Client: An arginine projects from a helix of my target, the ribonuclease VapC, with hydrophobic side chains beside it. My starting design is a 94-residue minibinder.

Target: MIYFDTSALVKLVCEEPETKALRAWMDERPTAGRATSSLARVELIRAVRHEGDAAIRLASMILVELDNVTMTFDLLDTAGALPFQLKSLDAIHLTSAMRFRGDLEAFVTYDRRLATAAHDAGLPVAAPA

Starting binder: KKKKKKKKIDLKDFAEEVKVLIKVMPKEFQEIIEELLEFIEESADDGYITKEEFDYYGDELMKMARRANPPEAEAILLFYLLFKEAFEEEEEEE

The two are predicted to dock like this:
Amino acid sequence: MIYFDTSALVKLVCEEPETKALRAWMDERPTAGRATSSLARVELIRAVRHEGDAAIRLASMILVELDNVTMTFDLLDTAGALPFQLKSLDAIHLTSAMRFRGDLEAFVTYDRRLATAAHDAGLPVAAPA
Amino acid sequence: KKKKKKKKIDLKDFAEEVKVLIKVMPKEFQEIIEELLEFIEESADDGYITKEEFDYYGDELMKMARRANPPEAEAILLFYLLFKEAFEEEEEEE
Repeated sequence: MIYFDTSALVKLVCEEPETKALRAWMDERPTAGRATSSLARVELIRAVRHEGDAAIRLASMILVELDNVTMTFDLLDTAGALPFQLKSLDAIHLTSAMRFRGDLEAFVTYDRRLATAAHDAGLPVAAPA
Repeated sequence: KKKKKKKKIDLKDFAEEVKVLIKVMPKEFQEIIEELLEFIEESADDGYITKEEFDYYGDELMKMARRANPPEAEAILLFYLLFKEAFEEEEEEE
């Protein structure tokens, strides 16, 4: 299982310096499941809507192909109890990815604070570039 | 002389942004979110939300989520996070 936070998903929607490396890295792992938080449906649209309708459509297509970790009360309680200094949204990504810990091949993020917290939590962090 | 300045969020701007953001969600989900927006709008007389009001509404939303069925609970929790994030962006953090 590969988990993507919103910073990683933005690179798939918007052409950025890391986009080619990220896509190549994903193409090398065609059988891995791909997931994000159900929160990412809203967060990604917020991040890319100023790029125009084509970016919104591409974001929507990407989100349809991902498994979504459902937001529950237990998940929010766990996120709030994390021993890391993270924004609420990043803590939710980290907690959501931890649900796949035994099956998690990579936690993909380009946010340095979240990457540090994920590494300290024992997750296999990746930021292909 | 400086007065202590409380941060507020503009409820009209918040509601407009939320409605745009949730368009990618199922219609049933959107209807739940729109009802929650109406609840907040009817409770906030001046069109702004203070820190104390945010804490009150957040607490009520969490109570509602605890009693709701899983699909409705997810919608309420997502609304709470959008509400919280909007308030954090209006505050100067750290």

Consultant: That is the target's Arg46, near its Val42 and Ile45. The binder meets the site mainly with its first and fourth helices. Every structure and outcome here is computed, and none rests on a binding measurement. Each variant is compared with the parent sequence, the best design up to that point.

Client: What does Glu85 to Tyr do in the binder's fourth helix?

Consultant: Predicted binding is much stronger, and this variant becomes the parent sequence. The glutamate forms a salt bridge with the target's Arg46 but also lies near its negatively charged Glu43. The binder settles into a shifted position, with tyrosine against the target's Val42, Arg46, Leu86 and Leu89. Removing the repulsion and covering hydrophobic surface probably outweigh the lost salt bridge.

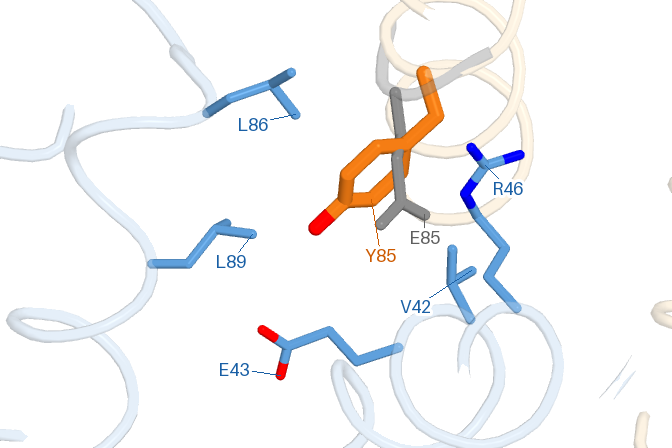
Glu85 to Tyr near the target's Val42, Glu43, Arg46, Leu86 and Leu89, with the old binder overlaid on the new pose, the old side chain gray, the new one orange and target residues blue. Each close-up shows one of several predicted models, with close polar atoms joined by dashes; some don't hold up in repeat predictions, and the text doesn't count them.

Client: What about Pro26 to Gln, in a loop, with Leu82 to Ile in the fourth helix?

Consultant: The pair ranks far lower. Proline rests against the target's Arg41, whereas glutamine finds no lasting partner. Isoleucine keeps the leucine's contact with the target's Val42 but loses Arg46. Either edit could be responsible.

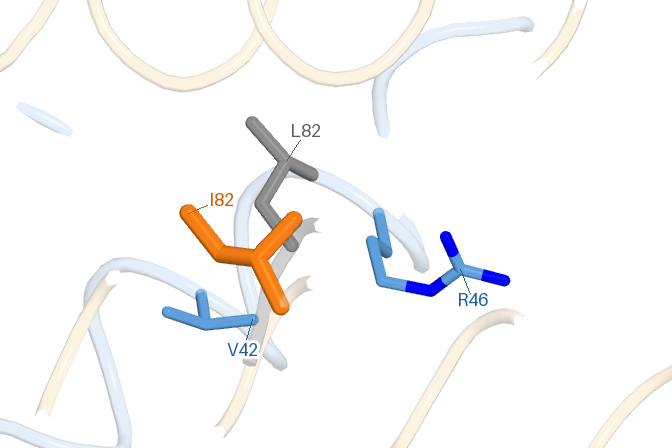
Leu82 to Ile beside the target's Val42 and Arg46.

Client: And Ala86 to Phe in the fourth helix?

Consultant: It is predicted to be harmless but no help, so alanine stays. Alanine has no consistent contact, and the ring only grazes the target's Arg46, apparently burying little surface.

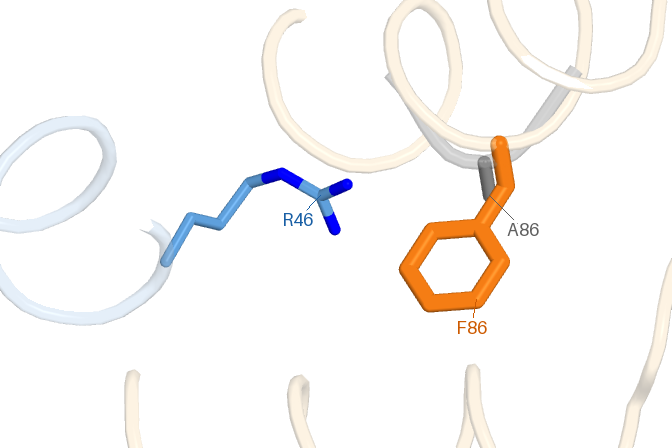
Ala86 to Phe near the target's Arg46.

Client: How does Leu78 to Val fare in that helix?

Consultant: The modelled interaction gets much weaker. Leucine reaches the target's Arg41, Val42 and Met71. Valine retains only Met71, and the binder moves. The shorter side chain probably cannot span this patch.

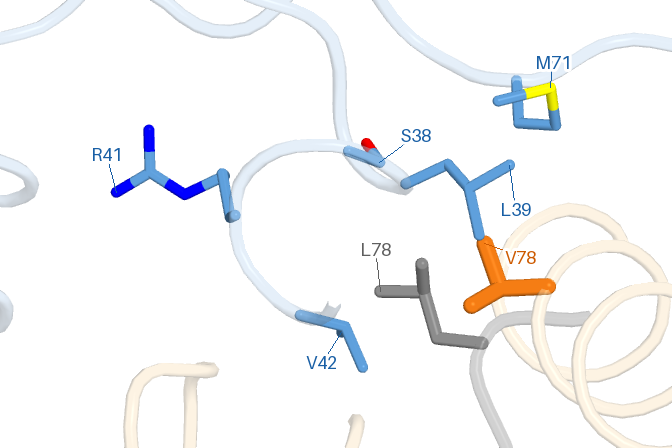
Leu78 to Val among the target's Arg41, Val42 and Met71.

Client: And Leu78 to Phe?

Consultant: This is strongly disfavored by the calculation. No reliable binding arrangement emerges, so the ring's contacts are unknown. With both a smaller and a larger residue faring badly, the space seems to suit leucine's size and shape.

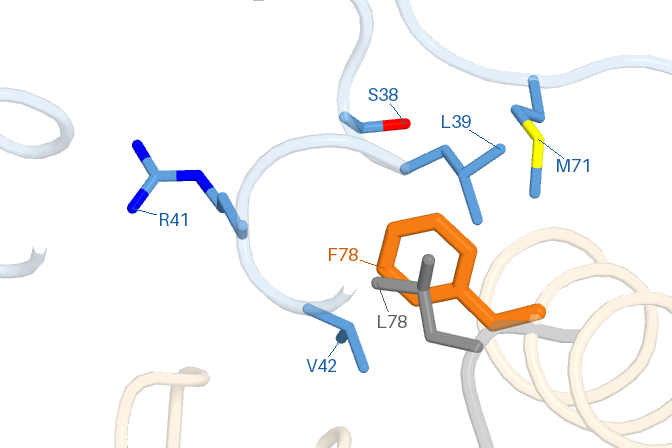
Leu78 to Phe with the target's Arg41, Val42 and Met71.

Client: What happens with Glu17 to Ala in the first helix?

Consultant: The ranking hardly moves, and glutamate stays. Its salt bridges to the target's Arg46 and Arg49 give way to faint contact with Ile45 and Arg49. Those bridges may be worth little because water competes for exposed charges.

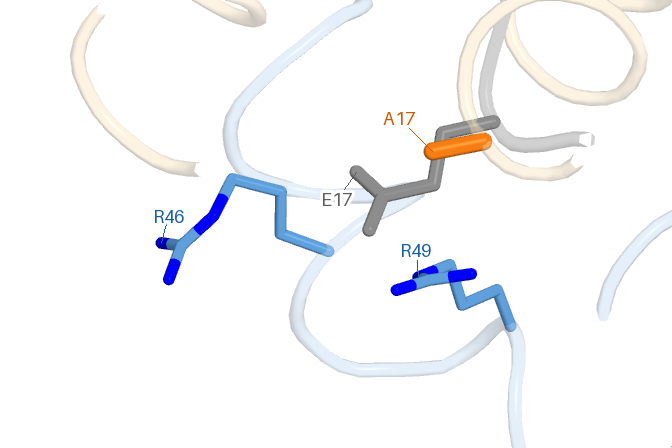
Glu17 to Ala near the target's Arg46 and Arg49.

Client: Suppose the fourth helix takes both Glu74 to Leu and Leu81 to Glu?

Consultant: Together they are predicted to be very harmful, leaving the binder's placement uncertain. In the parent sequence, Glu74 hydrogen-bonds to the target's Ser38 and the backbone of Met71, which a leucine side chain cannot do. The binder's Leu81 lies against the target's Val42, Phe84 and Leu89, an unwelcoming place for a charge. Both edits are plausible causes.

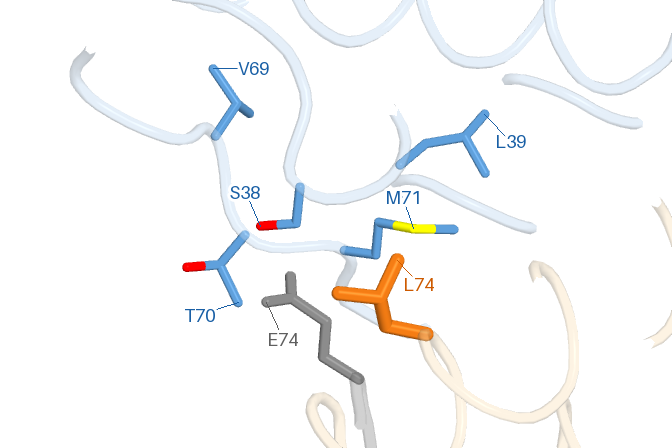
Glu74 to Leu near the target's Ser38, Thr70 and Met71.

Client: What about Glu74 to Gln by itself?

Consultant: Predicted binding is far weaker, with no dependable model of the complex. Glutamine has nearly the same shape but loses the charge and swaps an accepting oxygen for a donating amide group. The target's Ser38 and Met71 backbone seem to need the full carboxylate.

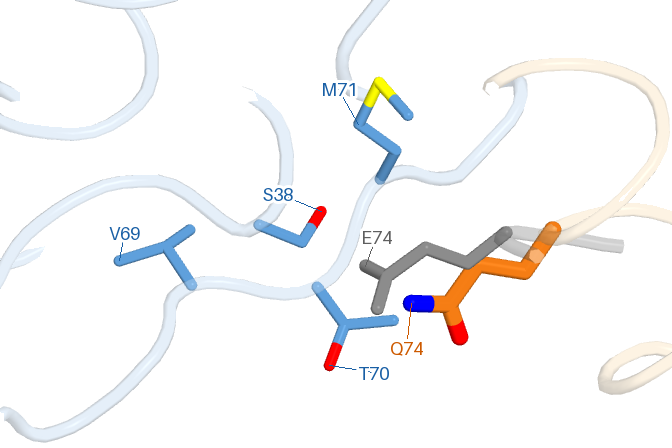
Glu74 to Gln near the target's Ser38, Thr70 and Met71.

Client: And Glu17 to Asp?

Consultant: The calculation is indifferent, so the parent sequence stands. The shorter acid keeps the salt bridges to the target's Arg46 and Arg49. Since alanine does about as well, this position appears permissive.

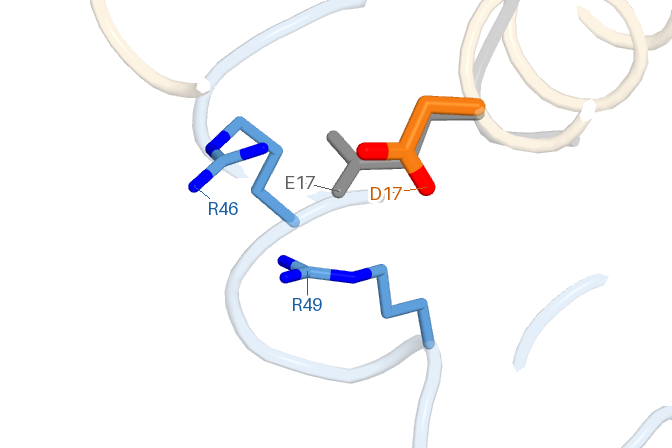
Glu17 to Asp beside the target's Arg46 and Arg49.

Client: How does Glu74 to Met compare?

Consultant: It ranks far lower, and the binder has no well-defined position. Methionine has the length to reach the target's Thr70, as glutamate does, but is a poor hydrogen-bond acceptor. As with glutamine, the missing carboxylate is the likely cause.

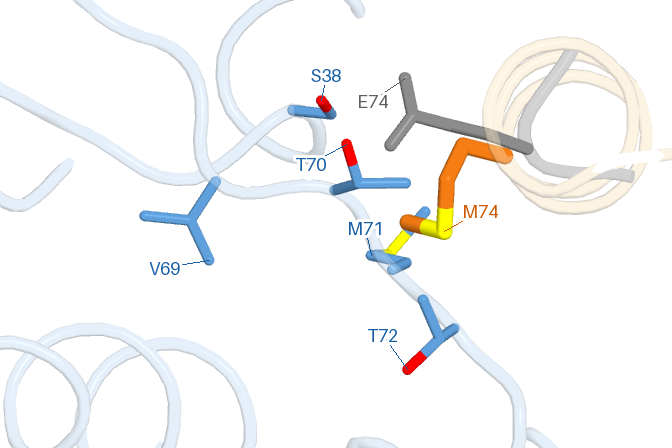
Glu74 to Met, overlaid on the parent's pose, near the target's Ser38, Thr70 and Met71.

Client: What of Pro26 to Leu with Arg66 to Tyr, the latter in the third helix?

Consultant: The combination is heavily disfavored by the calculation. Originally the proline meets the target's Arg41 and the arginine lies along its Phe73. The variant's arrangement is too uncertain to show what replaces those contacts. Proline may hold its loop in shape, but neither variant that removes it isolates that effect.

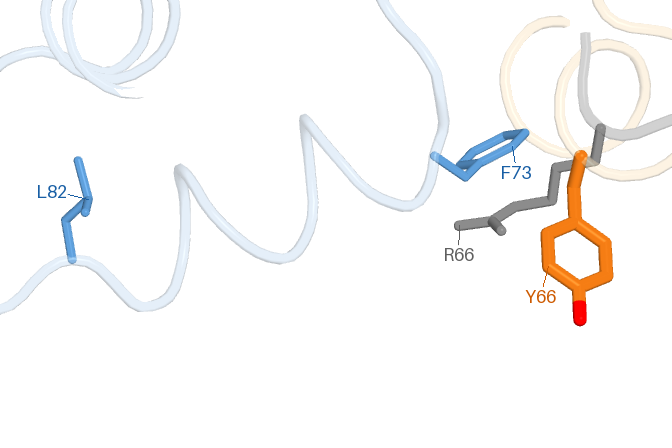
Arg66 to Tyr near the target's Phe73 and Leu82.

Client: And next door, Ala65 to Asp?

Consultant: The modelled interaction becomes far weaker, and no trustworthy complex forms. The alanine's methyl group touches the target's Phe73. Aspartate would probably press a larger, charged group against that nonpolar ring.

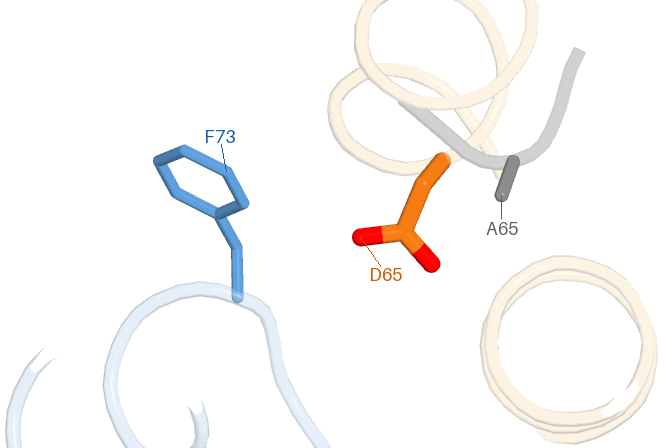
Ala65 to Asp beside the target's Phe73.

Client: What about Leu21 to Val in the first helix, with Leu82 to Phe?

Consultant: The pair ranks about level and is not kept. Position 21 trades the target's Arg41 for Ile45, while position 82 holds the target's Val42 and loses Arg46. The binder's Met25 and Phe29 pick up Arg41, perhaps compensating. The edits could each be neutral or could cancel out.

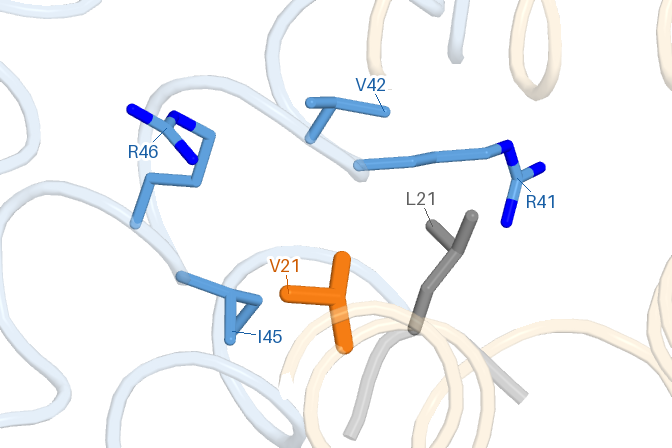
Leu21 to Val near the target's Arg41, Val42, Ile45 and Arg46.

Client: And Ala86 to Glu?

Consultant: It is predicted to be very harmful, and the binder's placement becomes unreliable. The contacts do not explain this: alanine has no regular partner, and the target's Arg46 is nearby. Since phenylalanine is tolerated, charge is a likelier problem than size.

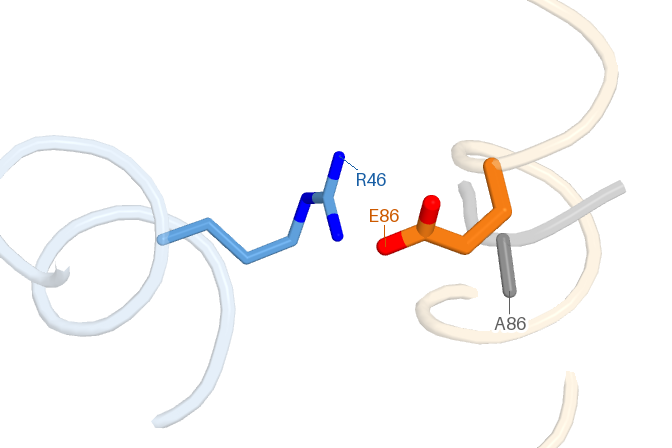
Ala86 to Glu, overlaid on the parent's pose, near the target's Arg46.

Client: What does Val24 to Thr do in the first helix?

Consultant: Predicted binding is stronger, and the edit joins Tyr85 in the parent sequence. Threonine keeps valine's contacts with the target's Ile45 and Ser60, but those with Arg41 go, including a backbone hydrogen bond. The binder's Leu21 gains the target's Ile45 and Arg46, and its Met25 gains Arg41. The benefit may come from this repacking, as the hydroxyl shows no new hydrogen bond to the target.

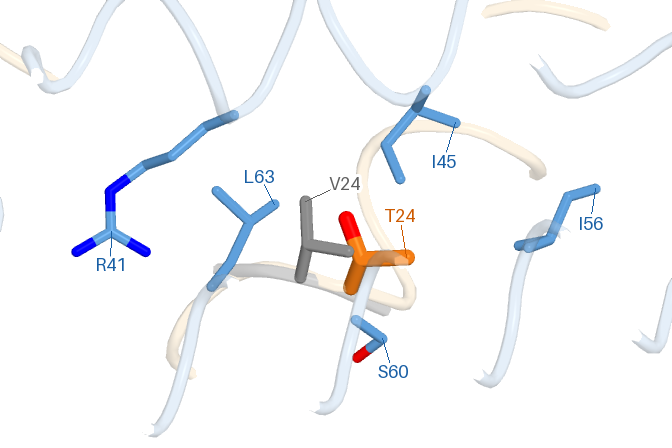
Val24 to Thr near the target's Arg41, Ile45 and Ser60.

Client: How about Glu89 to Asp in the fourth helix?

Consultant: Predicted binding is essentially unchanged, so glutamate remains. It has no persistent contact in this parent sequence, while aspartate forms a salt bridge with the target's Arg46. Again, charge pairing with that arginine seems to add little.

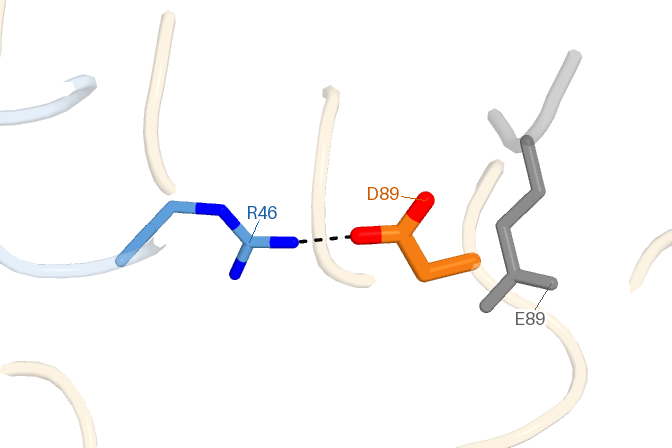
Glu89 to Asp beside the target's Arg46.

Client: And Leu21 to Tyr together with Thr24 to Val?

Consultant: This is favored by the calculation and becomes the parent sequence. Tyrosine keeps leucine's contacts with the target's Val42, Ile45 and Arg46 and adds a hydrogen bond to Arg49. Valine, like threonine, touches the target's Ile45 and Ser60. The variant differs from the earlier Val24 parent only at position 21, so the credit goes to tyrosine, probably for combining broad packing with a polar tip.

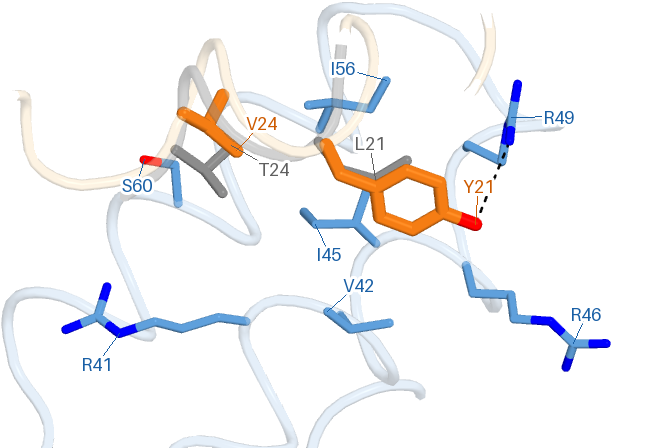
Leu21 to Tyr and Thr24 to Val along the target's Val42, Ile45, Arg46, Arg49 and Ser60.

Client: What about Glu94 to Ala at the binder's C-terminus?

Consultant: The modelled interaction stays about the same, and the edit is dropped. Neither side chain engages the target consistently.

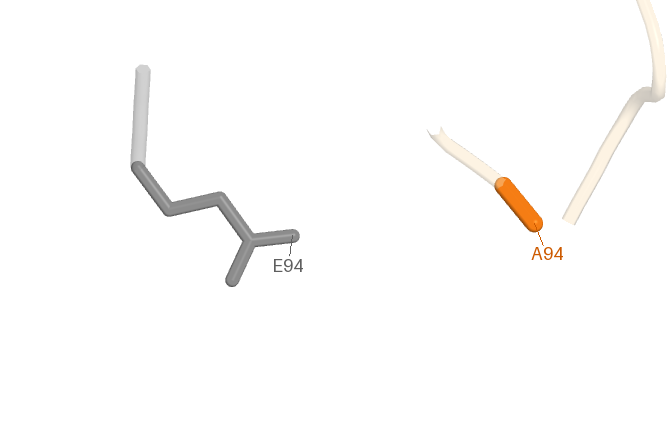
Glu94 to Ala, with the old binder overlaid on the new pose and no target residue near enough to draw.

Client: And Ala65 to Gly combined with Glu94 to Ala?

Consultant: They are predicted to be harmless, without earning a place. Glycine only brushes the target's Phe73, and position 94 still has no partner. The binder's Ala73 now reaches that ring and its Arg66 pairs with the target's Asp77, perhaps offsetting contacts lost elsewhere. Position 65 seems to tolerate losing a methyl group far better than gaining an acid.

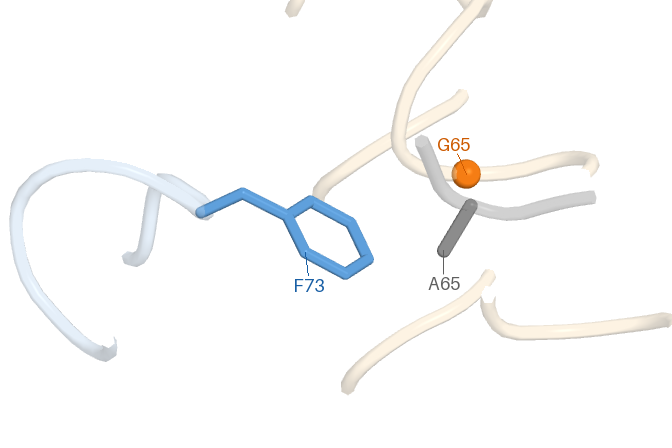
Ala65 to Gly beside the target's Phe73.

Client: Which design ranks highest overall?

Consultant: The one carrying Glu85 to Tyr and Leu21 to Tyr, with position 24 back at valine. It ranks far above the start, and its interface is predicted with confidence.

Final binder: KKKKKKKKIDLKDFAEEVKVYIKVMPKEFQEIIEELLEFIEESADDGYITKEEFDYYGDELMKMARRANPPEAEAILLFYLLFKYAFEEEEEEE

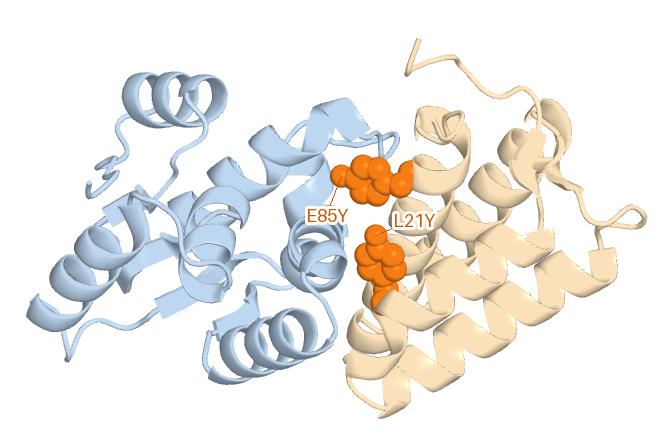
The whole final complex, with the target pale blue, the binder pale orange and side chains that differ from the start as orange spheres.

Client: So what does this target want from a binder?

Consultant: The predictions favor tyrosines at binder positions 21 and 85, both covering the target's Val42 and Arg46, with Tyr21 also hydrogen-bonding to Arg49. They favor glutamate at 74 for the target's Ser38 and Met71 backbone, leucine at 78 against its Arg41, Val42 and Met71, and a small uncharged residue at 65 beside its Phe73. Valine or threonine at 24 suits the target's Ile45 and Ser60. The binder's Pro26, Arg66, Leu81 and Leu82 also line the interface, though their individual importance is unresolved.

The calculations argue against replacing the binder's Glu74, resizing its Leu78, or placing an acid at 65, 85 or 86. Salt bridges from positions 17 and 89 appear optional: around the target's Arg46, close aromatic packing is predicted to be worth more than charge pairing.